A phenylalanine set among glutamates on one helix marks this site on the target, a Sel1 repeat family protein from Gammaproteobacteria. The binder is a nanobody, and both chains are numbered sequentially. Nothing here is measured: every structure and outcome is a computed prediction.

Target sequence: MKRLIFSSALLISAFSFSAHAATSFEVEEFNRASIDAMDALQSKNYDRAYENLNIASKLGNKISQFALALMYLQGLGVEQDVTQAYLWLNVAAEGKERKWRDVRDQIKSSLSSEQKAALQPMIDEYIAMYGEDAQEVSCYKRAEMGTNRKLMQCSKYRTPGK

Starting nanobody: QVKLEESGGGLVQAGRSLRLSCAASEHNLSDYVMGWFRQAPGKERESVAVIYWSTGRASYADSVKGRFTISRDNAKKTLYLQMNSLKPEDTAVYYCAAGLMYRRVPDSWGQGTQVTVSS

Modelled complex:
């Protein structure tokens, strides 16, 4: 009755953009884009920073997602867009960084109940696309060598077989 | 979904070159990863080269590195594969593929174009 459906679906989805199973270009771009974005921000090259933050954020990097939100909030490298800033702040909030949540909450406090309700489905969609589970990214705080400070670090993984 | 149309395949002697083209029907490709795949008779389809549309950064299969170059023209919304120093083992149907960078599997495929490399 339904046995042929399962076979056909599995055969079609076997391919990946990755060139090799041992190394995913996706994971390489996640790492490269986040580093290049931070270098660009430090150099105030905002066009290059936005380009790389967009890639890293859509590949799930929480640090990049927070930085991208600030770019939208301040109109750096991209036209100012408080809605995009708010959406990305909500995705970044998965990382449970208090300072990031404070920025998100400051914007949230300026929204009407109608605006919050209209934005919630968009927030849910952004988390479904760019969140930690969707992108197989884990973010955690680790002590920086030679200091007592903890800095957030994010790692991306590739589950075999997708 | 993006409509993809390949062209440029054909019969070519070993050591010669060929350029494949893939026209895309999408106005904004900035969030896309595009690539070339190939399938030889009796073999599994394999990735040849992929490119992040926005930056032009690319990755290649080891078997083609140094011989093939993937590129794109944003004005024409066209993906290219320049294939130099062709070998008989490059004989395959070549497919253009596209997908959003935050998805793992291409969601759009071209019809394929045959490349045959004679000794």

That phenylalanine is the target's Phe25, and the binder's CDR2 loop lies against it and nearby Glu29. CDR3 reaches the target's Ile55, Lys58, Tyr130 and Glu136, among others. Each trial makes substitutions in the template, the best design so far.

When it comes to Val105 to Glu, in CDR3, predicted binding gets better. The valine only grazes the target's Phe15 and Phe17, whereas the glutamate rests against Ser16. A polar side chain may suit this lightly engaged position, though the contacts explain little. Glu105 enters the template.

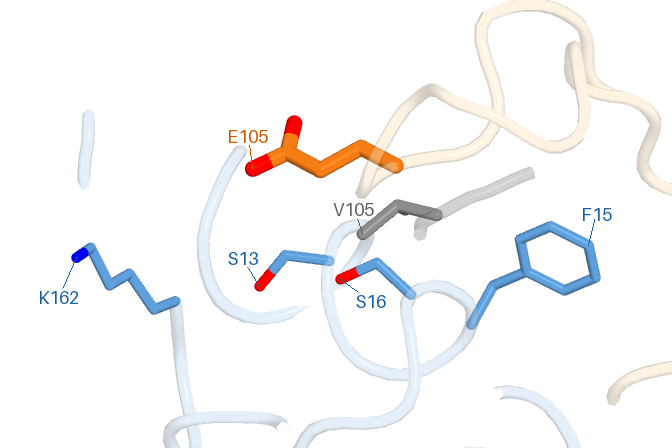
Val105 to Glu near the target's Phe15 and Ser16, with the old side chain gray, the new one orange and target residues blue. These views use one predicted model apiece and draw its polar contacts as dashes; the text follows the consensus of the predictions, so the two can differ.

For Tyr52 to Trp, in CDR2, the direction of predicted binding is steeply downward. The tyrosine lies against the target's Phe25 and Glu29, but with tryptophan no reliable binding arrangement emerges. The larger ring may not fit the space, and the template keeps its tyrosine.

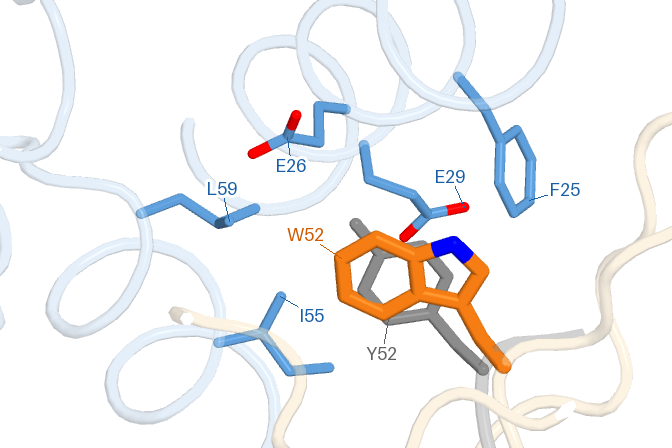
Tyr52 to Trp, with the target's Phe25, Glu29 and Ile55.

With Tyr52 to Ser, the binder is predicted to hold the target far less firmly. Again it cannot be placed with confidence. Serine is presumably too short to reach the target's Phe25 and Glu29, so both a larger and a smaller side chain fall short of tyrosine.

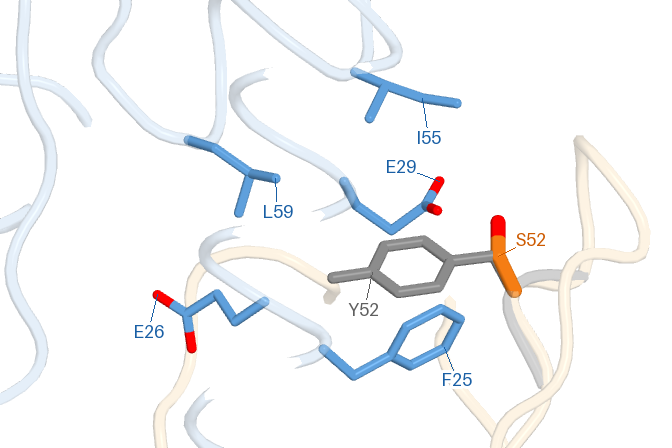
Tyr52 to Ser, overlaid on the template's pose, with the target's Phe25 and Glu29.

When Arg103 changes to Pro, in CDR3, predicted binding gets much worse. The arginine has no lasting contact with the target, so lost contacts do not explain why the complex becomes uncertain. Proline restricts the backbone and may distort the loop that presents the binder's Tyr102 and Arg104.

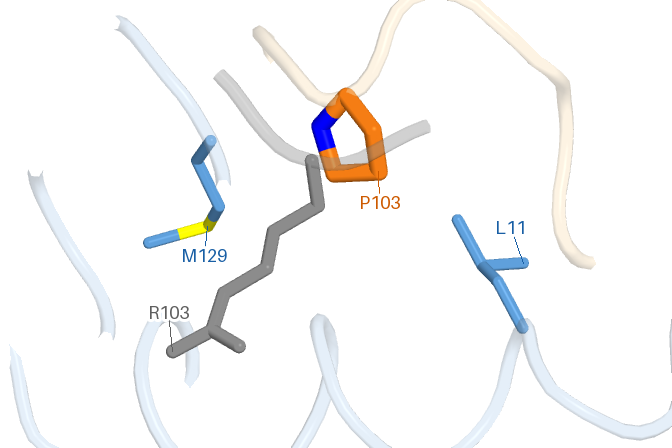
Arg103 to Pro, with the target's Leu11 and Met129.

Ser59 to Asn in CDR2, with Tyr102 to Phe and Arg103 to Asn in CDR3, sends predicted binding sharply downward. In the template, Ser59 touches the target's Phe25, while Tyr102 meets Lys58, Met129 and Tyr130 and makes a backbone hydrogen bond to Gln135. The variant has no dependable pose, and no single substitution can be blamed.

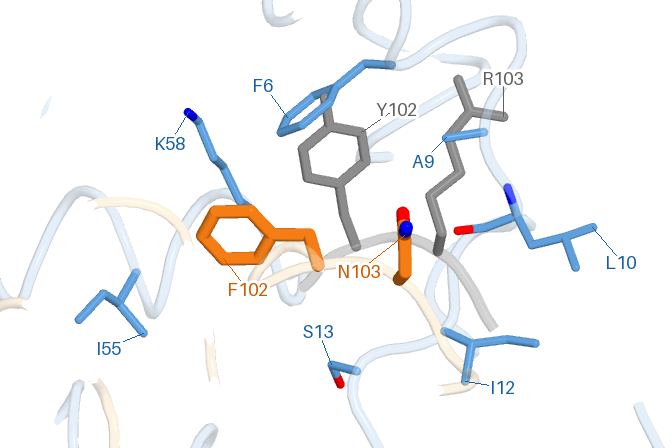
Tyr102 to Phe and Arg103 to Asn, with target residues including Ile55 and Lys58.

With Met101 to Ile, Glu105 to Gln and Pro106 to Met, all in CDR3, the binder is expected to hold the target more firmly. Ile101 keeps methionine's contacts with the target's Ile55 and Lys58 and adds Leu59, a plausible match for a branched hydrocarbon. Position 105 leaves the target's Ser16, and position 106 leaves Phe15 and Ser16.

The binder also shifts: its Tyr52 and Thr55 reach the target's Ile55, and its Arg57 gains a salt bridge to Glu28, while its Asp31 and Trp109 lose some packing. The credit cannot be divided, and all three substitutions enter the template.

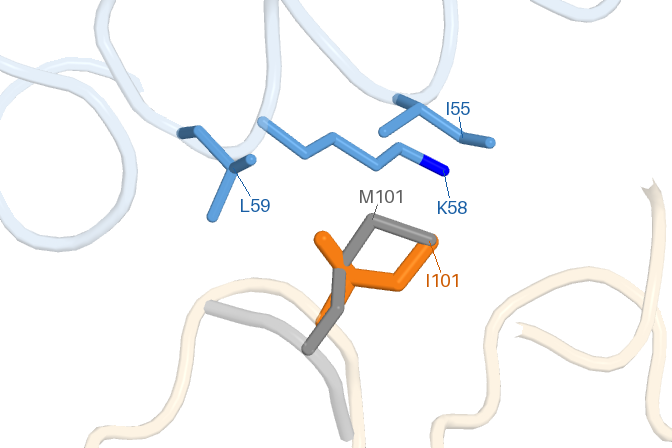
Met101 to Ile, with the target's Ile55, Lys58 and Leu59.

As for Val50 to Leu, Ser54 to Tyr and Ala58 to Gln, all in CDR2, predicted binding gets much worse. Positions 50 and 58 meet the target's Phe25 much as before, and Tyr54 gains a hydrogen bond to Glu51 and contact with Ile55. Yet the binder moves, its Tyr52 and Thr55 leave the target's Ile55, and its Asp31 loses a hydrogen bond to Asn54. The added bulk seems to cost more than it brings, and the template stands.

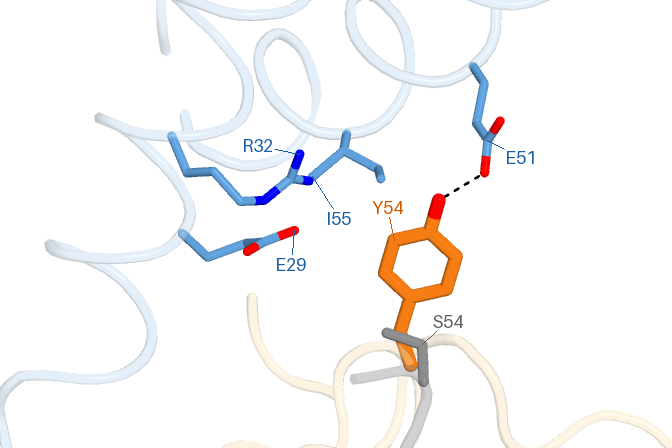
Ser54 to Tyr, with the old binder overlaid on the new pose, near the target's Glu51 and Ile55.

For Tyr52 to Arg, predicted binding heads steeply downward. Arginine still touches the target's Phe25 and Glu29 and even forms a salt bridge with the latter, but it misses Ile55. As the pose changes, the binder's Thr55 also leaves Ile55, and its Asp31 loses the bond to Asn54. Complementary charge apparently cannot replace the fit of the tyrosine ring.

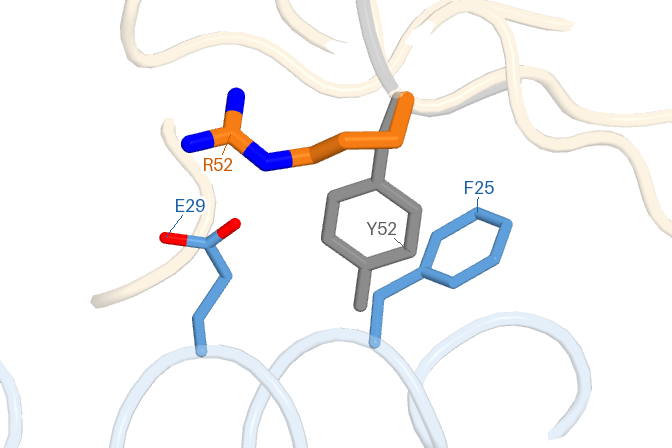
Tyr52 to Arg, with the old binder overlaid on the new pose, beside the target's Phe25 and Glu29.

With Ser54 to Gly, the modelled binder holds the target far less firmly. The serine rests against the target's Glu51, and without it no convincing complex is found. One small contact hardly explains so large a loss; glycine may make CDR2 too flexible.

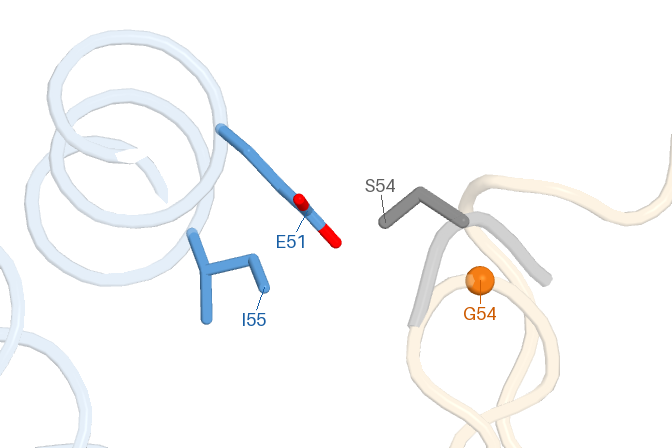
Ser54 to Gly, with the target's Glu51 and Ile55.

When it comes to Arg57 to Pro, in CDR2, predicted binding gets much worse. The arginine forms salt bridges with the target's Glu28 and Glu29, despite the like charge of Arg32 nearby. Proline touches Phe25 and Arg32 but cannot pair with either acid, which probably accounts for part of the loss. The binder's Tyr52 and Ile101 also part from the target's Ile55 and Leu59, respectively.

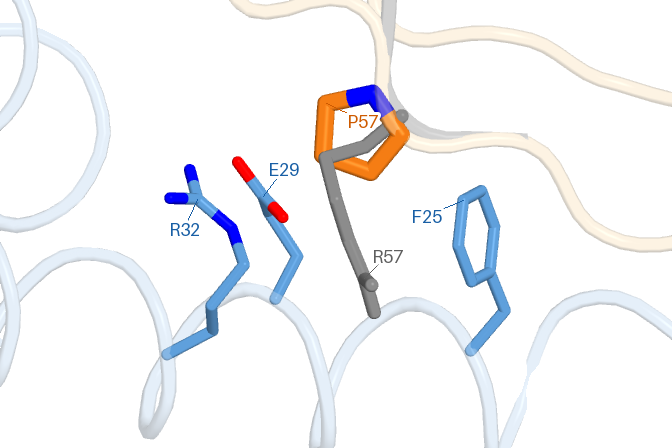
Arg57 to Pro, with the old binder overlaid on the new pose, near the target's Phe25, Glu29 and Arg32.

For Tyr102 to Asn, predicted binding moves in neither direction to any clear degree. Asparagine loses the target's Met129 but keeps Lys58, Tyr130 and the hydrogen bond to Gln135, which uses the backbone and needs no ring. Meanwhile the binder's Arg57 trades its salt bridge to Glu28 for one to Asp36 and a hydrogen bond to Asn52. The template retains Tyr102.

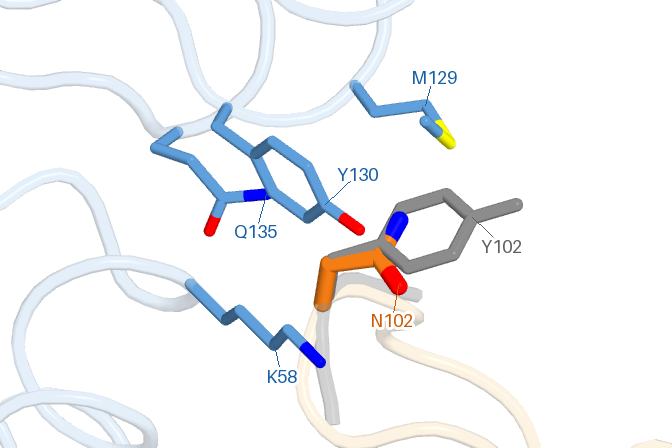
Tyr102 to Asn, with the target's Lys58, Met129, Tyr130 and Gln135.

With Tyr52 to His, Tyr102 to Phe and Arg104 to Leu, the binder's predicted hold is far weaker. Its position on the target becomes uncertain. Leucine cannot make the salt bridges that Arg104, in CDR3, forms with the target's Glu26 and Glu136, but position 52 is already known to be sensitive, so the cause stays unresolved.

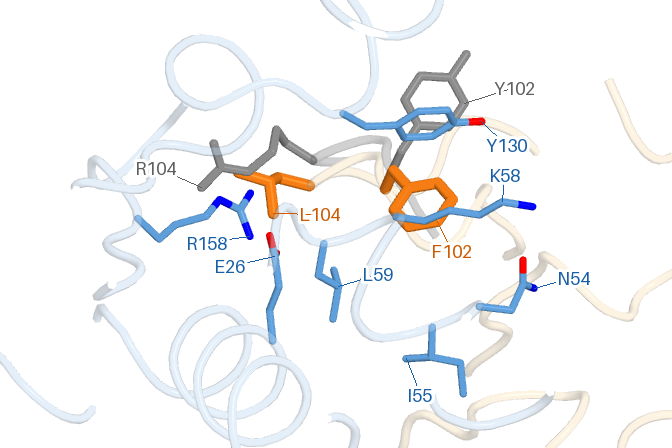
Arg104 to Leu and Tyr102 to Phe, overlaid on the template's pose, with the target's Glu26, Lys58, Tyr130 and Arg158.

When Ser54 changes to Ala, predicted binding stays about where it was. Alanine just brushes the target's Glu51, and the binder's Tyr102 slips off Lys58. The hydroxyl thus appears dispensable, while the contrast with glycine suggests that even a small side chain steadies the loop. Ser54 remains in the template.

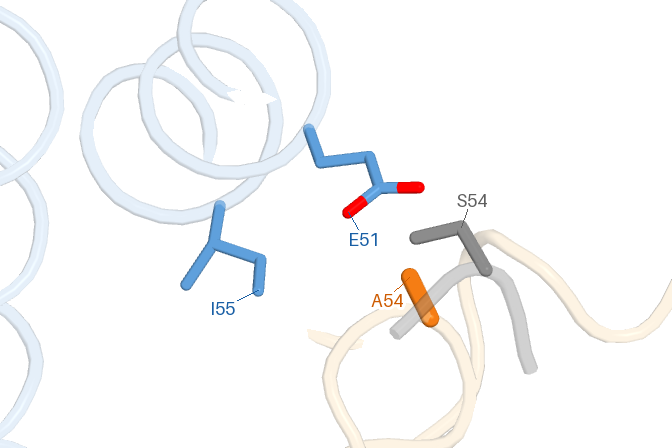
Ser54 to Ala, with the target's Glu51 and Ile55.

For Arg104 to His, the direction of predicted binding is sharply downward. Histidine makes hydrogen bonds to the target's Glu26 and Gln135, but the salt bridges to Glu26 and Glu136 disappear, as does contact with Arg158. Being shorter and mostly uncharged, it is probably unable to serve both acids. Arg104 stays.

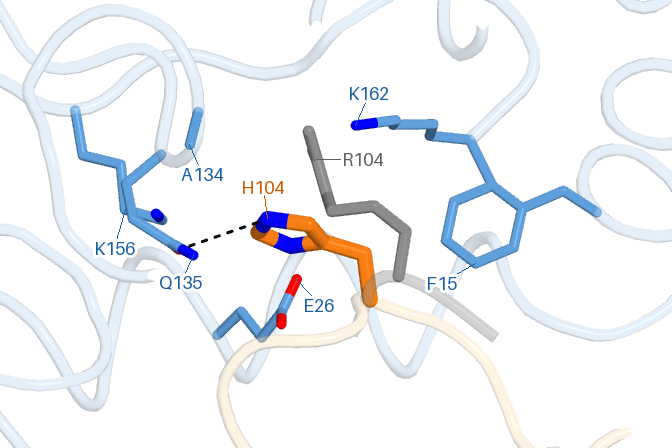
Arg104 to His, with the old binder overlaid on the new pose, near the target's Glu26, Ala134 and Gln135.

With Tyr52 to Trp, Arg57 to Ile and Ile101 to Thr, the binder is predicted to hold the target far less firmly. No trustworthy pose results. Isoleucine removes the charge facing the target's Glu28 and Glu29, and threonine brings a hydroxyl to the place beside Ile55 and Leu59. Trp52 alone is very damaging in an earlier template, however, so the other two cannot be judged.

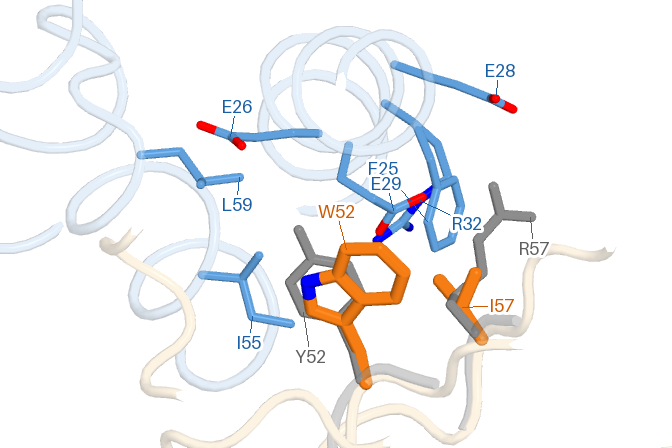
Tyr52 to Trp and Arg57 to Ile, overlaid on the template's pose, with the target's Phe25, Glu28, Glu29 and Ile55.

Now, when it comes to Ser59 to Tyr, predicted binding gets better. Serine touches only the target's Phe25, whereas tyrosine extends across Phe25, Glu28, Glu29 and Arg32 and forms a hydrogen bond with Glu29. A ring tipped with a hydroxyl seems well matched to this part aromatic, part charged surface.

The binder resettles: its Tyr52 leaves the target's Phe25, its Tyr102 leaves Lys58, and its Arg57 exchanges Glu28 for Asp36 and Asn52. Tyr59 enters the template.

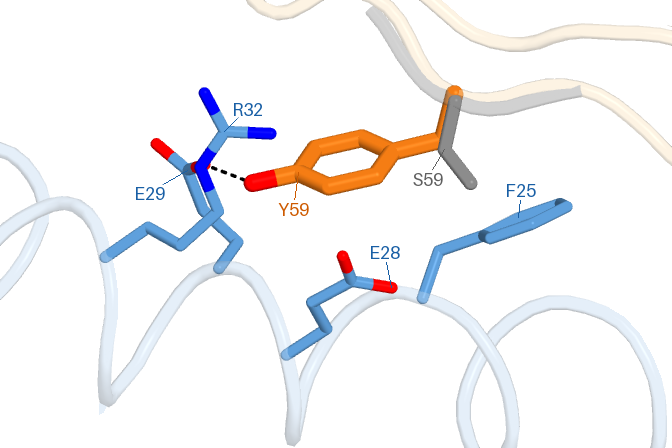
Ser59 to Tyr, with the old binder overlaid on the new pose, against the target's Phe25, Glu28, Glu29 and Arg32.

This template is the best design overall. It differs from the start at Tyr59, Ile101, Gln105 and Met106, its interface is modelled with confidence, and it is predicted to bind far better.

Final nanobody: QVKLEESGGGLVQAGRSLRLSCAASEHNLSDYVMGWFRQAPGKERESVAVIYWSTGRAYYADSVKGRFTISRDNAKKTLYLQMNSLKPEDTAVYYCAAGLIYRRQMDSWGQGTQVTVSS

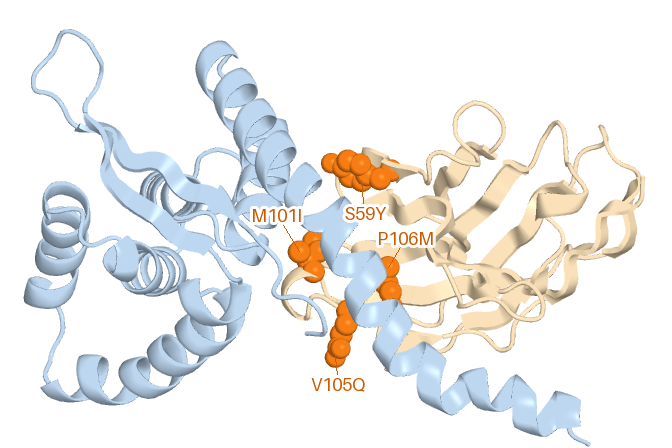
The final complex, with the target pale blue, the binder pale orange and the side chains that differ from the start as orange spheres.

Against this target, the predictions favor tyrosines at binder positions 52 and 59, one meeting the target's Glu29 and Ile55 and the other covering Phe25 and its charged neighbors. They favor long, positive side chains facing the acids, with Arg57 at Glu29 and Asp36 and Arg104 at Glu26 and Glu136. A hydrophobic residue at 101 appears to suit the target's Ile55 and Leu59, although isoleucine's benefit is seen only alongside other substitutions. Position 54 accepts serine or alanine, and position 102 tyrosine or asparagine, with the backbone bond to Gln135 intact.

The predictions argue against tryptophan, serine or arginine at 52, glycine at 54, proline at 57 or 103, and histidine at 104. They also disfavor new contacts that come at the cost of the binder's packing around the target's Ile55.